Notes on a two-helix minibinder against a Thioalkalivibrio antitoxin

The target is a type II RES/Xre toxin-antitoxin system antitoxin from an unclassified Thioalkalivibrio, and the sequence here may be one domain of it. Antitoxins of this kind neutralize a partner toxin made by the same cell.

Target sequence: MTTTTENATPNRPDQARTFRFDTQQARKRVTVYGLVAKMIGIETKARPIQGKDGPYAHIIETVRLGLPARSLEQIGQSYGIPRVTLVHLAGVSETTYKRRLSKNERLDPEASDRAYRVARIAALAETIFEDHGKAKRWMNTYNRVLEEVPINLLDTEAGTELVETVLHRIDHGVFS

The site combines a loop running from P13 to F21 with a helix that carries T23, A26, R27, R29, V30, Y33 and G34. H58 and P55 sit at one edge. It is a mixed surface: F19, F21, V30 and Y33 offer greasy or aromatic contacts, while R17, R20, R27 and R29 bring positive charge.

The binder is a 66-residue minibinder that meets this site with two helices. At the start, helix 1 places V7 and Y10 on the target's V30, D8 against R27, and N18 on F21. Helix 2 places W53 on F21, E57 against R29, and I61 and I64 on Y33.

Starting binder: MSQRELVDRYTRRMEALNQLVQALMAAARSSGLPPSERERLYDRIYATGRRAWERLEEELIREINQ

Predicted starting complex, target first:
């Protein structure tokens, strides 16, 4: 009696009928956005919702303009990231970084995109742990699953994806 | 208003939208409509709900950036 029913595509129409938006995931997404916006120093007021990049256009515009070097320095201070590590993660020389800090200048777009990556992961960790100190400690402590200190993996997109994956496992109750 | 307060308000509005969409889906399920008409009604409820969901998020992001 089950064979005829099993040939149907069983859940796609039924999923539409029982649709429920994931409010908690949406809450976390916008919380991460708010933390990132604060960290990267949004310099232009959010104006165009009609921008071609959608509702997150402010982040894209800020990265393209260049993040203030001061913003990256503040991220480092907030999460206990040594300057030598910060400049490595951003792909900028220490000499250039110090000059831009002293002159209150912006990072170039490539360094800004890499700095945004750091900001995004820090914001995600803080949102998941609901505790700044726990997020800071986690990012700076050897992680057995990653086989590395999480912050050190943020120098590549692949490493960043691994860190993000582990954070989502923690969020969904798959610890260690 | 703080970001936490904005996010809390947004979350409550999203939960209210979910309750409305679920109520409409339940009404469609018990409507007695022919199956093809009922499926089209589900699609319309979902599409409308999705657009409202996206609008709520856009409004919140705009407020955070102010």
């Amino acid at each position: 009696m089950t064979t005829t029913t099993e040939n149907a595509t069983p859940n796609r129409p039924d999923q539409a009928r029982t649709f429920r938006f994931d409010t908690q995931q949406a809450r976390k997404r916008v919380t991460v956005y708010g933390l990132v916006a604060k960290m990267i120093g949004i310099e232009t007021k959010a104006r165009p919702i009609q921008g071609k990049d959608g509702p997150y256009a402010h982040i894209i515009e800020t990265v393209r303009l260049g993040l203030p070097a001061r913003s990256l320095e503040q991220i480092g201070q907030s999460y206990g990231i040594p300057r030598v590590t910060l400049v490595h993660l951003a792909g900028v020389s220490e000499t250039t970084y110090k000059r831009r800090l002293s002159k209150n200048e912006r990072l170039d777009p490539e360094a800004s995109d890499r700095a945004y990556r750091v900001a995004r992961i820090a914001a995600l960790a803080e949102t998941i742990f609901e505790d700044h100190g726990k997020a800071k400690r986690w990012m700076n402590t050897y992680n057995r699953v990653l086989e590395e200190v999480p912050i050190n993996l943020l120098d590549t997109e692949a490493g960043t994806e691994l860190v993000e994956t582990v954070l989502h496992r923690i969020d969904h109750g798959v610890f260690s | 208003m703080s970001q936490r307060e904005l996010v809390d308000r947004y979350t409550r509005r999203m939960e209210a939208l979910n309750q409305l969409v679920q109520a409409l889906m339940a009404a469609a399920r018990s409507s007695g409509l022919p199956p093809s008409e009922r499926e089209r009604l589900y699609d319309r409820i979902y599409a409308t709900g999705r657009r409202a969901w996206e609008r709520l998020e856009e409004e919140l992001i705009r407020e955070i950036n102010q």

The binding effects below may be plausible, but they are only predictions, and the structures are computed too; nothing here has been measured. Each candidate is compared with the working design at that point.

1. If Q22A is made, the binder is predicted to bind the target worse. Q22 sits on helix 1 and hydrogen-bonds to the target's R20 in the working design. Alanine has no polar group to replace that bond, which is a likely reason for the drop. The model doesn't settle on a reliable placement for A22, so there are no new contacts to read. The working design keeps Q22.

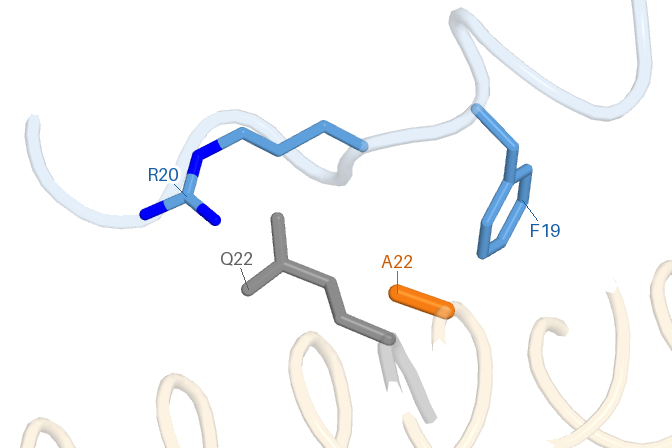
Close-up of Q22A, with the old side chain gray, the new one orange, and the target's F19 and R20 blue. The close-ups each come from a single predicted structure, whose polar contacts are dashed; the discussion ignores those that don't recur across predictions.

2. If V21G is introduced into the binder, predicted binding to the target will stay about the same. V21, on helix 1, only grazes the target's F19 and F21, and G21 still grazes F19. Elsewhere I45 gains packing on F19 while I64 loses its packing on Y33. Probably little changes because the valine was doing little here. The mutation isn't carried forward.

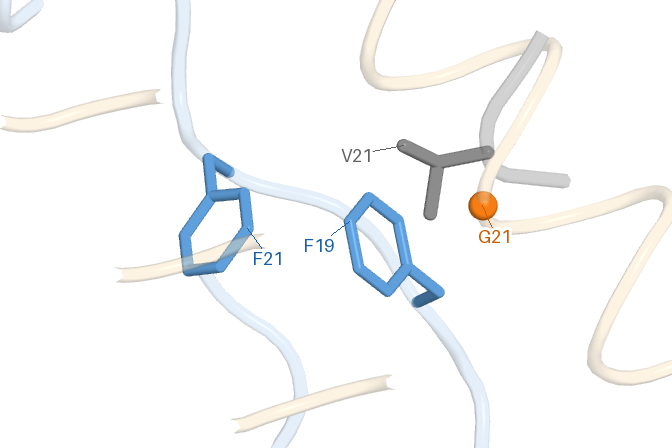
Close-up of V21G beside the target's F19 and F21.

3. In the event of I64M, predicted affinity for the target will probably decrease. I64 is near the end of helix 2 and packs on the target's Y33. Methionine is also greasy, so loss of hydrophobicity isn't an obvious explanation, and M64 has no dependable modelled position. The contacts leave the cause open. The working design keeps I64.

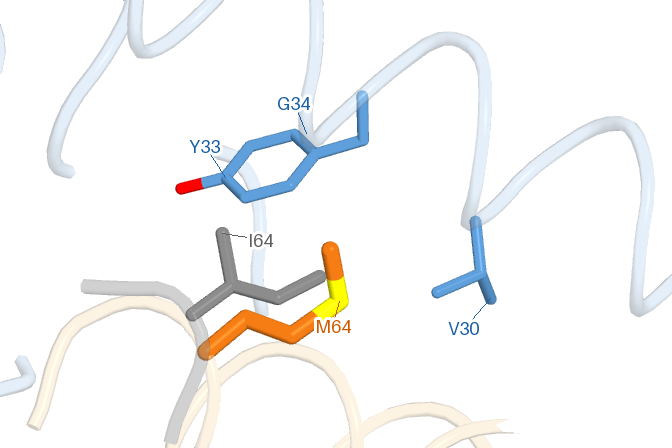
Close-up of I64M beside the target's V30, Y33 and G34.

4. If Y10F is made, the binder is predicted to bind the target better. Position 10 is on helix 1, and both the old tyrosine and the new phenylalanine pack on the target's A26 and V30. The only thing removed is a hydroxyl, which had no recorded partner on the target. A plausible reading is that a purely nonpolar ring suits these two nonpolar neighbors better. F10 joins the working design.

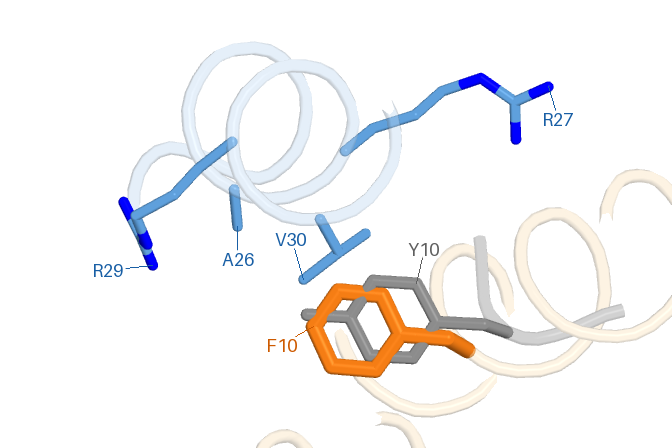
Close-up of Y10F beside the target's A26, R27, R29 and V30.

5. If W53F + E58K is introduced into the binder, predicted binding to the target will improve. Both positions are on helix 2. W53 packs on the target's F21, D22 and A26, whereas F53 keeps only F21. E58 has no steady contact, and K58 just reaches D53, an opposite charge. The pose shifts, and M25 loses its packing on F19. Contacts shrink overall, so they don't explain the gain, and the pair can't be split from this result. Both mutations enter the working design.

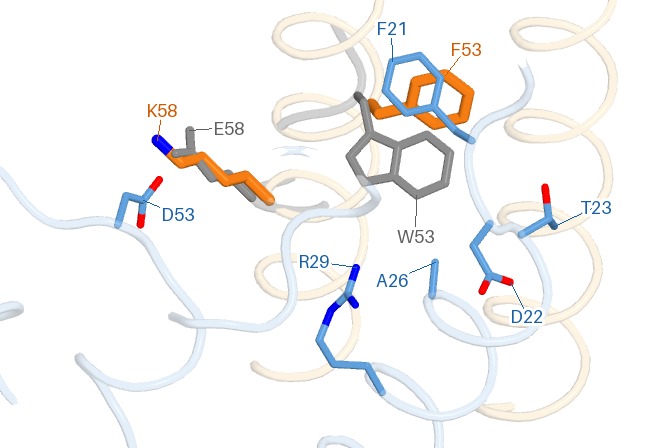
Close-up of W53F + E58K beside the target's F21, D22, T23, A26, R29 and D53.

6. In the event of R13D + M25N, predicted affinity for the target will probably stay put. Both residues are on helix 1. Position 13 has no steady target contact before or after. M25 lightly touches the target's F19, and N25 lightly touches R17 instead, while M14 picks up packing on F21. With so little contact at either site, a small effect seems reasonable. Neither mutation is kept.

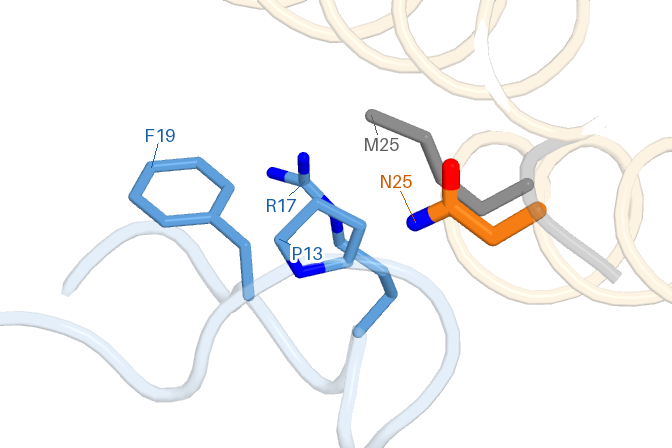
Close-up of M25N beside the target's P13, R17 and F19.

7. If Y46E + N65A is made, the binder is predicted to bind the target about equally well. Both are on helix 2. Y46 packs on the target's F19; E46 keeps that packing and adds a salt bridge with R17. N65 hydrogen-bonds to Y33 and packs on it, but A65 packs only on H58. Elsewhere, M14 gains F21, and R29 gains the target's Q15 and A16. A new charge pair may be offsetting a lost hydrogen bond, though the pair doesn't prove it. The working design is unchanged.

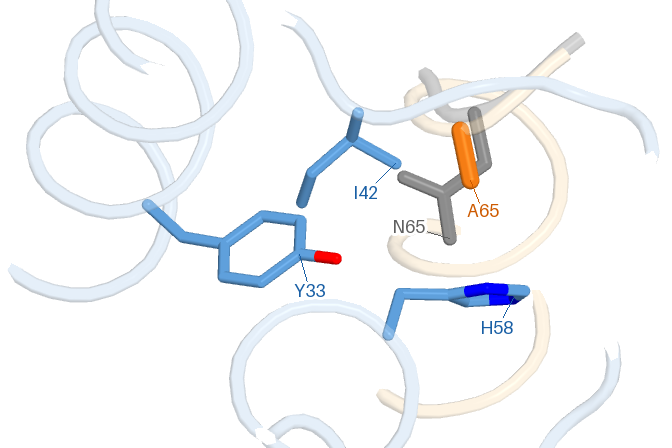
Close-up of N65A beside the target's Y33, I42 and H58.

8. If M14V is introduced into the binder, predicted binding to the target will weaken a great deal. M14 is on helix 1, where it makes only light contact with the target's T23 and A26. V14 has no trustworthy modelled position. Such a large drop from such a modest contact isn't explained by what the model shows. M14 stays in the working design.

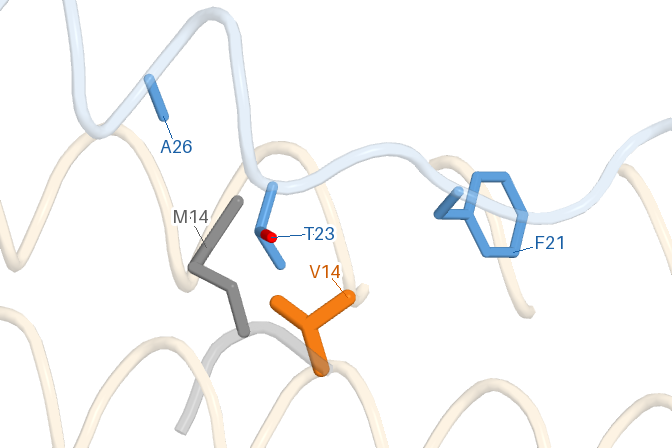
Close-up of M14V beside the target's F21, T23 and A26.

9. In the event of G49W + I64L, predicted affinity for the target will probably decrease sharply. Both are on helix 2. G49 just brushes the target's F21, and I64 packs on Y33 and G34. Neither W49 nor L64 is placed with confidence. Tryptophan is far bulkier than glycine, so crowding is a fair suspicion, but the two mutations can't be separated. The working design keeps G49 and I64.

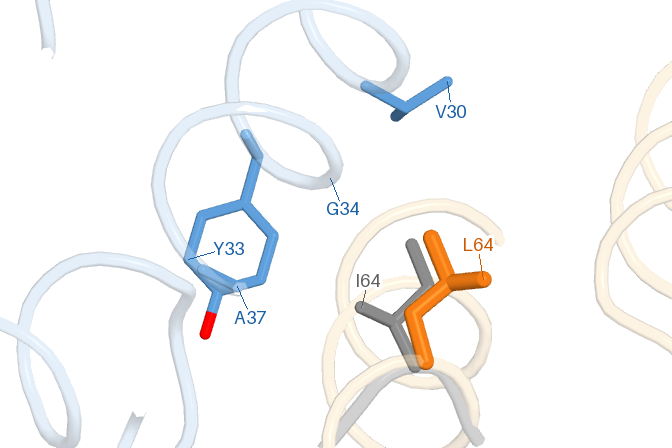
Close-up of I64L, laid onto the earlier design's pose, beside the target's V30, Y33, G34 and A37.

10. If K58S is made, the binder is predicted to bind the target equally well, or nearly so. K58, on helix 2, only skims the target's D53, and S58 has no steady contact at all. The lysine's charge therefore seems to add little. That hints that W53F mattered more in the earlier pair, but the original E58 isn't tested beside F53. K58 remains.

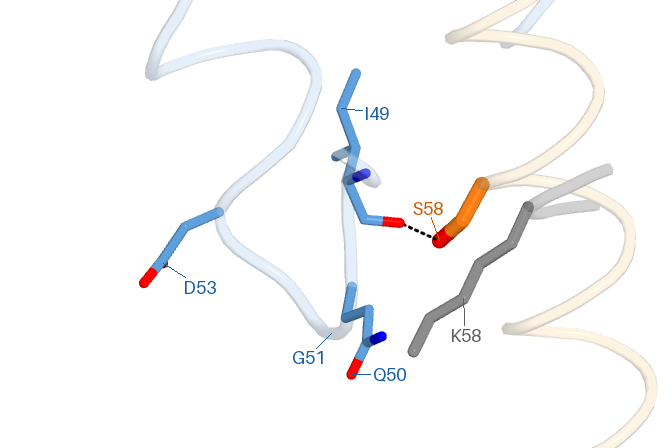
Close-up of K58S beside the target's I49, Q50, G51 and D53.

11. If F10T + M25F is introduced into the binder, predicted binding to the target will weaken severely. Both are on helix 1. F10 packs on the target's A26 and V30, while T10 has no steady contact. F25 does gain packing on R17 and F19. The pose shifts: F53 gains T23 and A26 and I61 gains V30, but V7 loses V30, N18 loses its hydrogen bond to T23, and I64 loses G34. Losing the aromatic ring at position 10 is a likely contributor, though M25F isn't cleared. The working design stands.

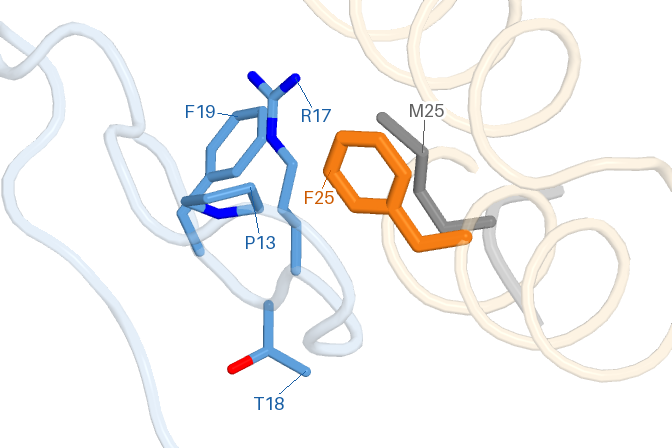
Close-up of M25F beside the target's P13, R17, T18 and F19.

12. In the event of R50I + R62Y, predicted affinity for the target will probably decrease. Both are on helix 2. R50 packs on the target's F21, and so does I50. R62 forms a salt bridge with D53, while Y62 packs on P48 instead. The pose shifts, with M25 gaining F19, F53 gaining A26, and K58 hydrogen-bonding to the backbone of G51. The lost charge pair may outweigh those gains. Neither mutation is kept.

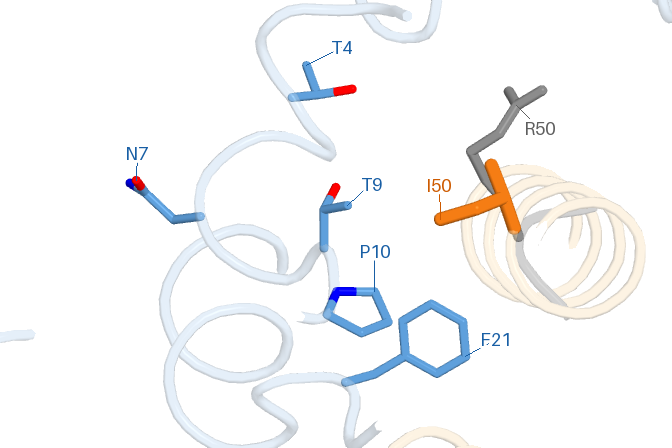
Close-up of R50I beside the target's T4, N7, T9, P10 and F21.

13. If I64S is made, the binder is predicted to bind the target much worse. I64 packs on the target's Y33 and G34 from helix 2, and S64 only grazes Y33. The pose shifts too: F53 gains A26, but Q3 loses G34 and V7 loses V30. Serine is small and polar, so it probably can't replace the greasy contact isoleucine makes. I64 stays.

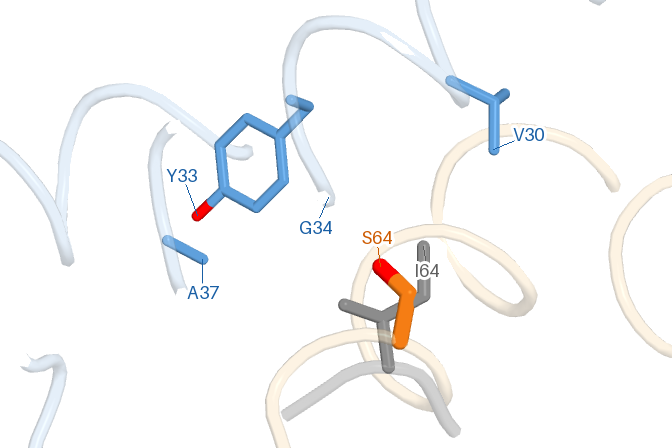
Close-up of I64S beside the target's V30, Y33, G34 and A37.

14. If M14V + Y46E is introduced into the binder, predicted binding to the target will improve. V14, on helix 1, now packs on the target's T23, where M14 made only light contact. E46, on helix 2, forms a salt bridge with R17 and keeps the packing on F19. D43 also pairs with R17, R29 gains A16, and R50 gains F19. In exchange, Q22 loses a hydrogen bond to the backbone of F19, and E57 loses packing on V30. Acid against arginine is a sensible match, but M14V alone was predicted to be much worse, so its effect depends on context. Both mutations are carried forward.

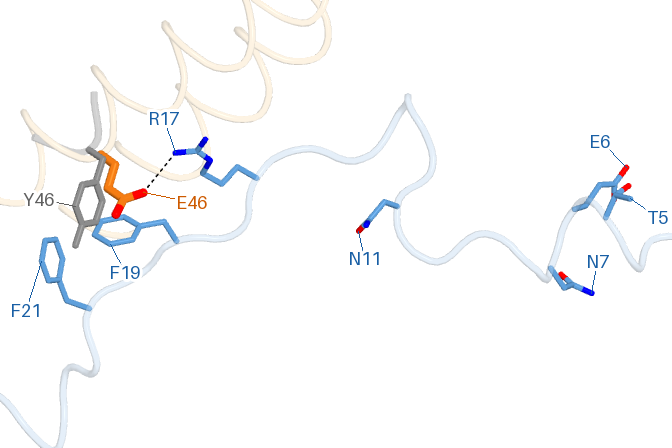
Close-up of Y46E beside the target's T5, E6, N7, N11, R17, F19 and F21.

15. In the event of N18W + I61L, predicted affinity for the target will probably decrease steeply. N18, on helix 1, packs on the target's R20 and F21 and hydrogen-bonds to T23 and to the backbone of F21. I61, on helix 2, packs on Y33 and P55. Neither replacement has a confident placement. Tryptophan can't reproduce asparagine's paired hydrogen bonds, which may be part of the cost, but I61L can't be excluded. The working design keeps both residues.

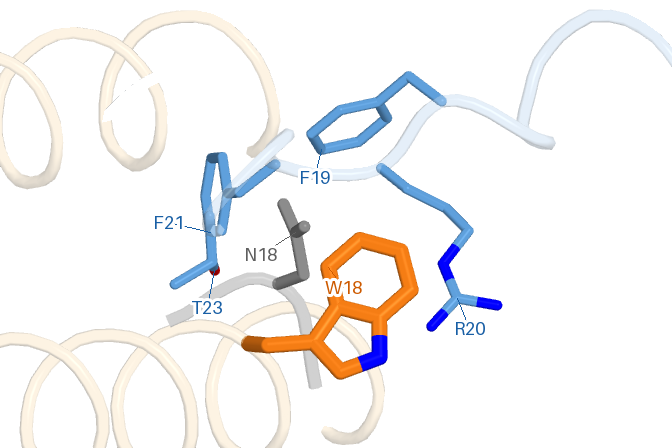
Close-up of N18W beside the target's F19, R20, F21 and T23.

The overall best is therefore the design carrying Y10F, W53F, E58K, M14V and Y46E, predicted to bind far better than the start.

Final binder: MSQRELVDRFTRRVEALNQLVQALMAAARSSGLPPSERERLYDRIEATGRRAFERLEKELIREINQ

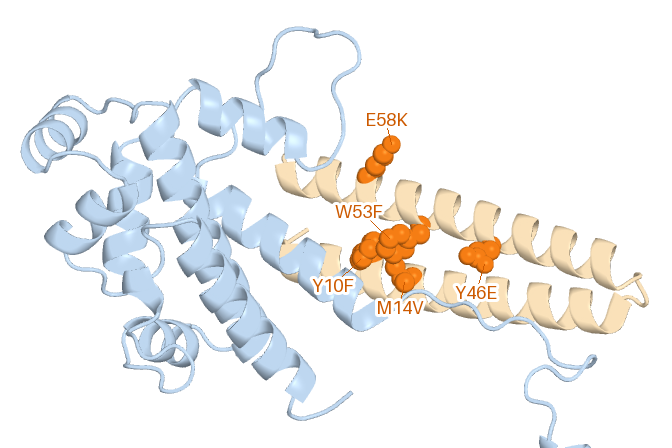
The whole final complex, with the target pale blue, the binder pale orange, and the side chains that differ from the start shown as orange spheres.

So what does this target want? The predictions favor a greasy strip against the helix around A26, V30, Y33 and G34, carried by V7, F10, L60, I61 and I64. Position 10 favors phenylalanine over tyrosine; threonine fares badly there, though only tested alongside M25F. Position 64 favors isoleucine: methionine and serine each look worse alone, and leucine is tested only with G49W.

The arginines call for acids. In the final model, D8 pairs with R27, E15 with R20, E57 with R29, and E39, D43 and E46 with R17. E46 is predicted to help alongside V14, but neither should be treated as a stand-alone fix.

Near F21, keep N18 for its packing and hydrogen bonds, and be wary of replacing Q22 with alanine. F53 is favored in company with K58, while K58 itself looks replaceable by serine. Position 21 also looks tolerant. Avoid putting small polar side chains into the greasy strip, and don't assume that a mutation will behave the same way once its neighbors change.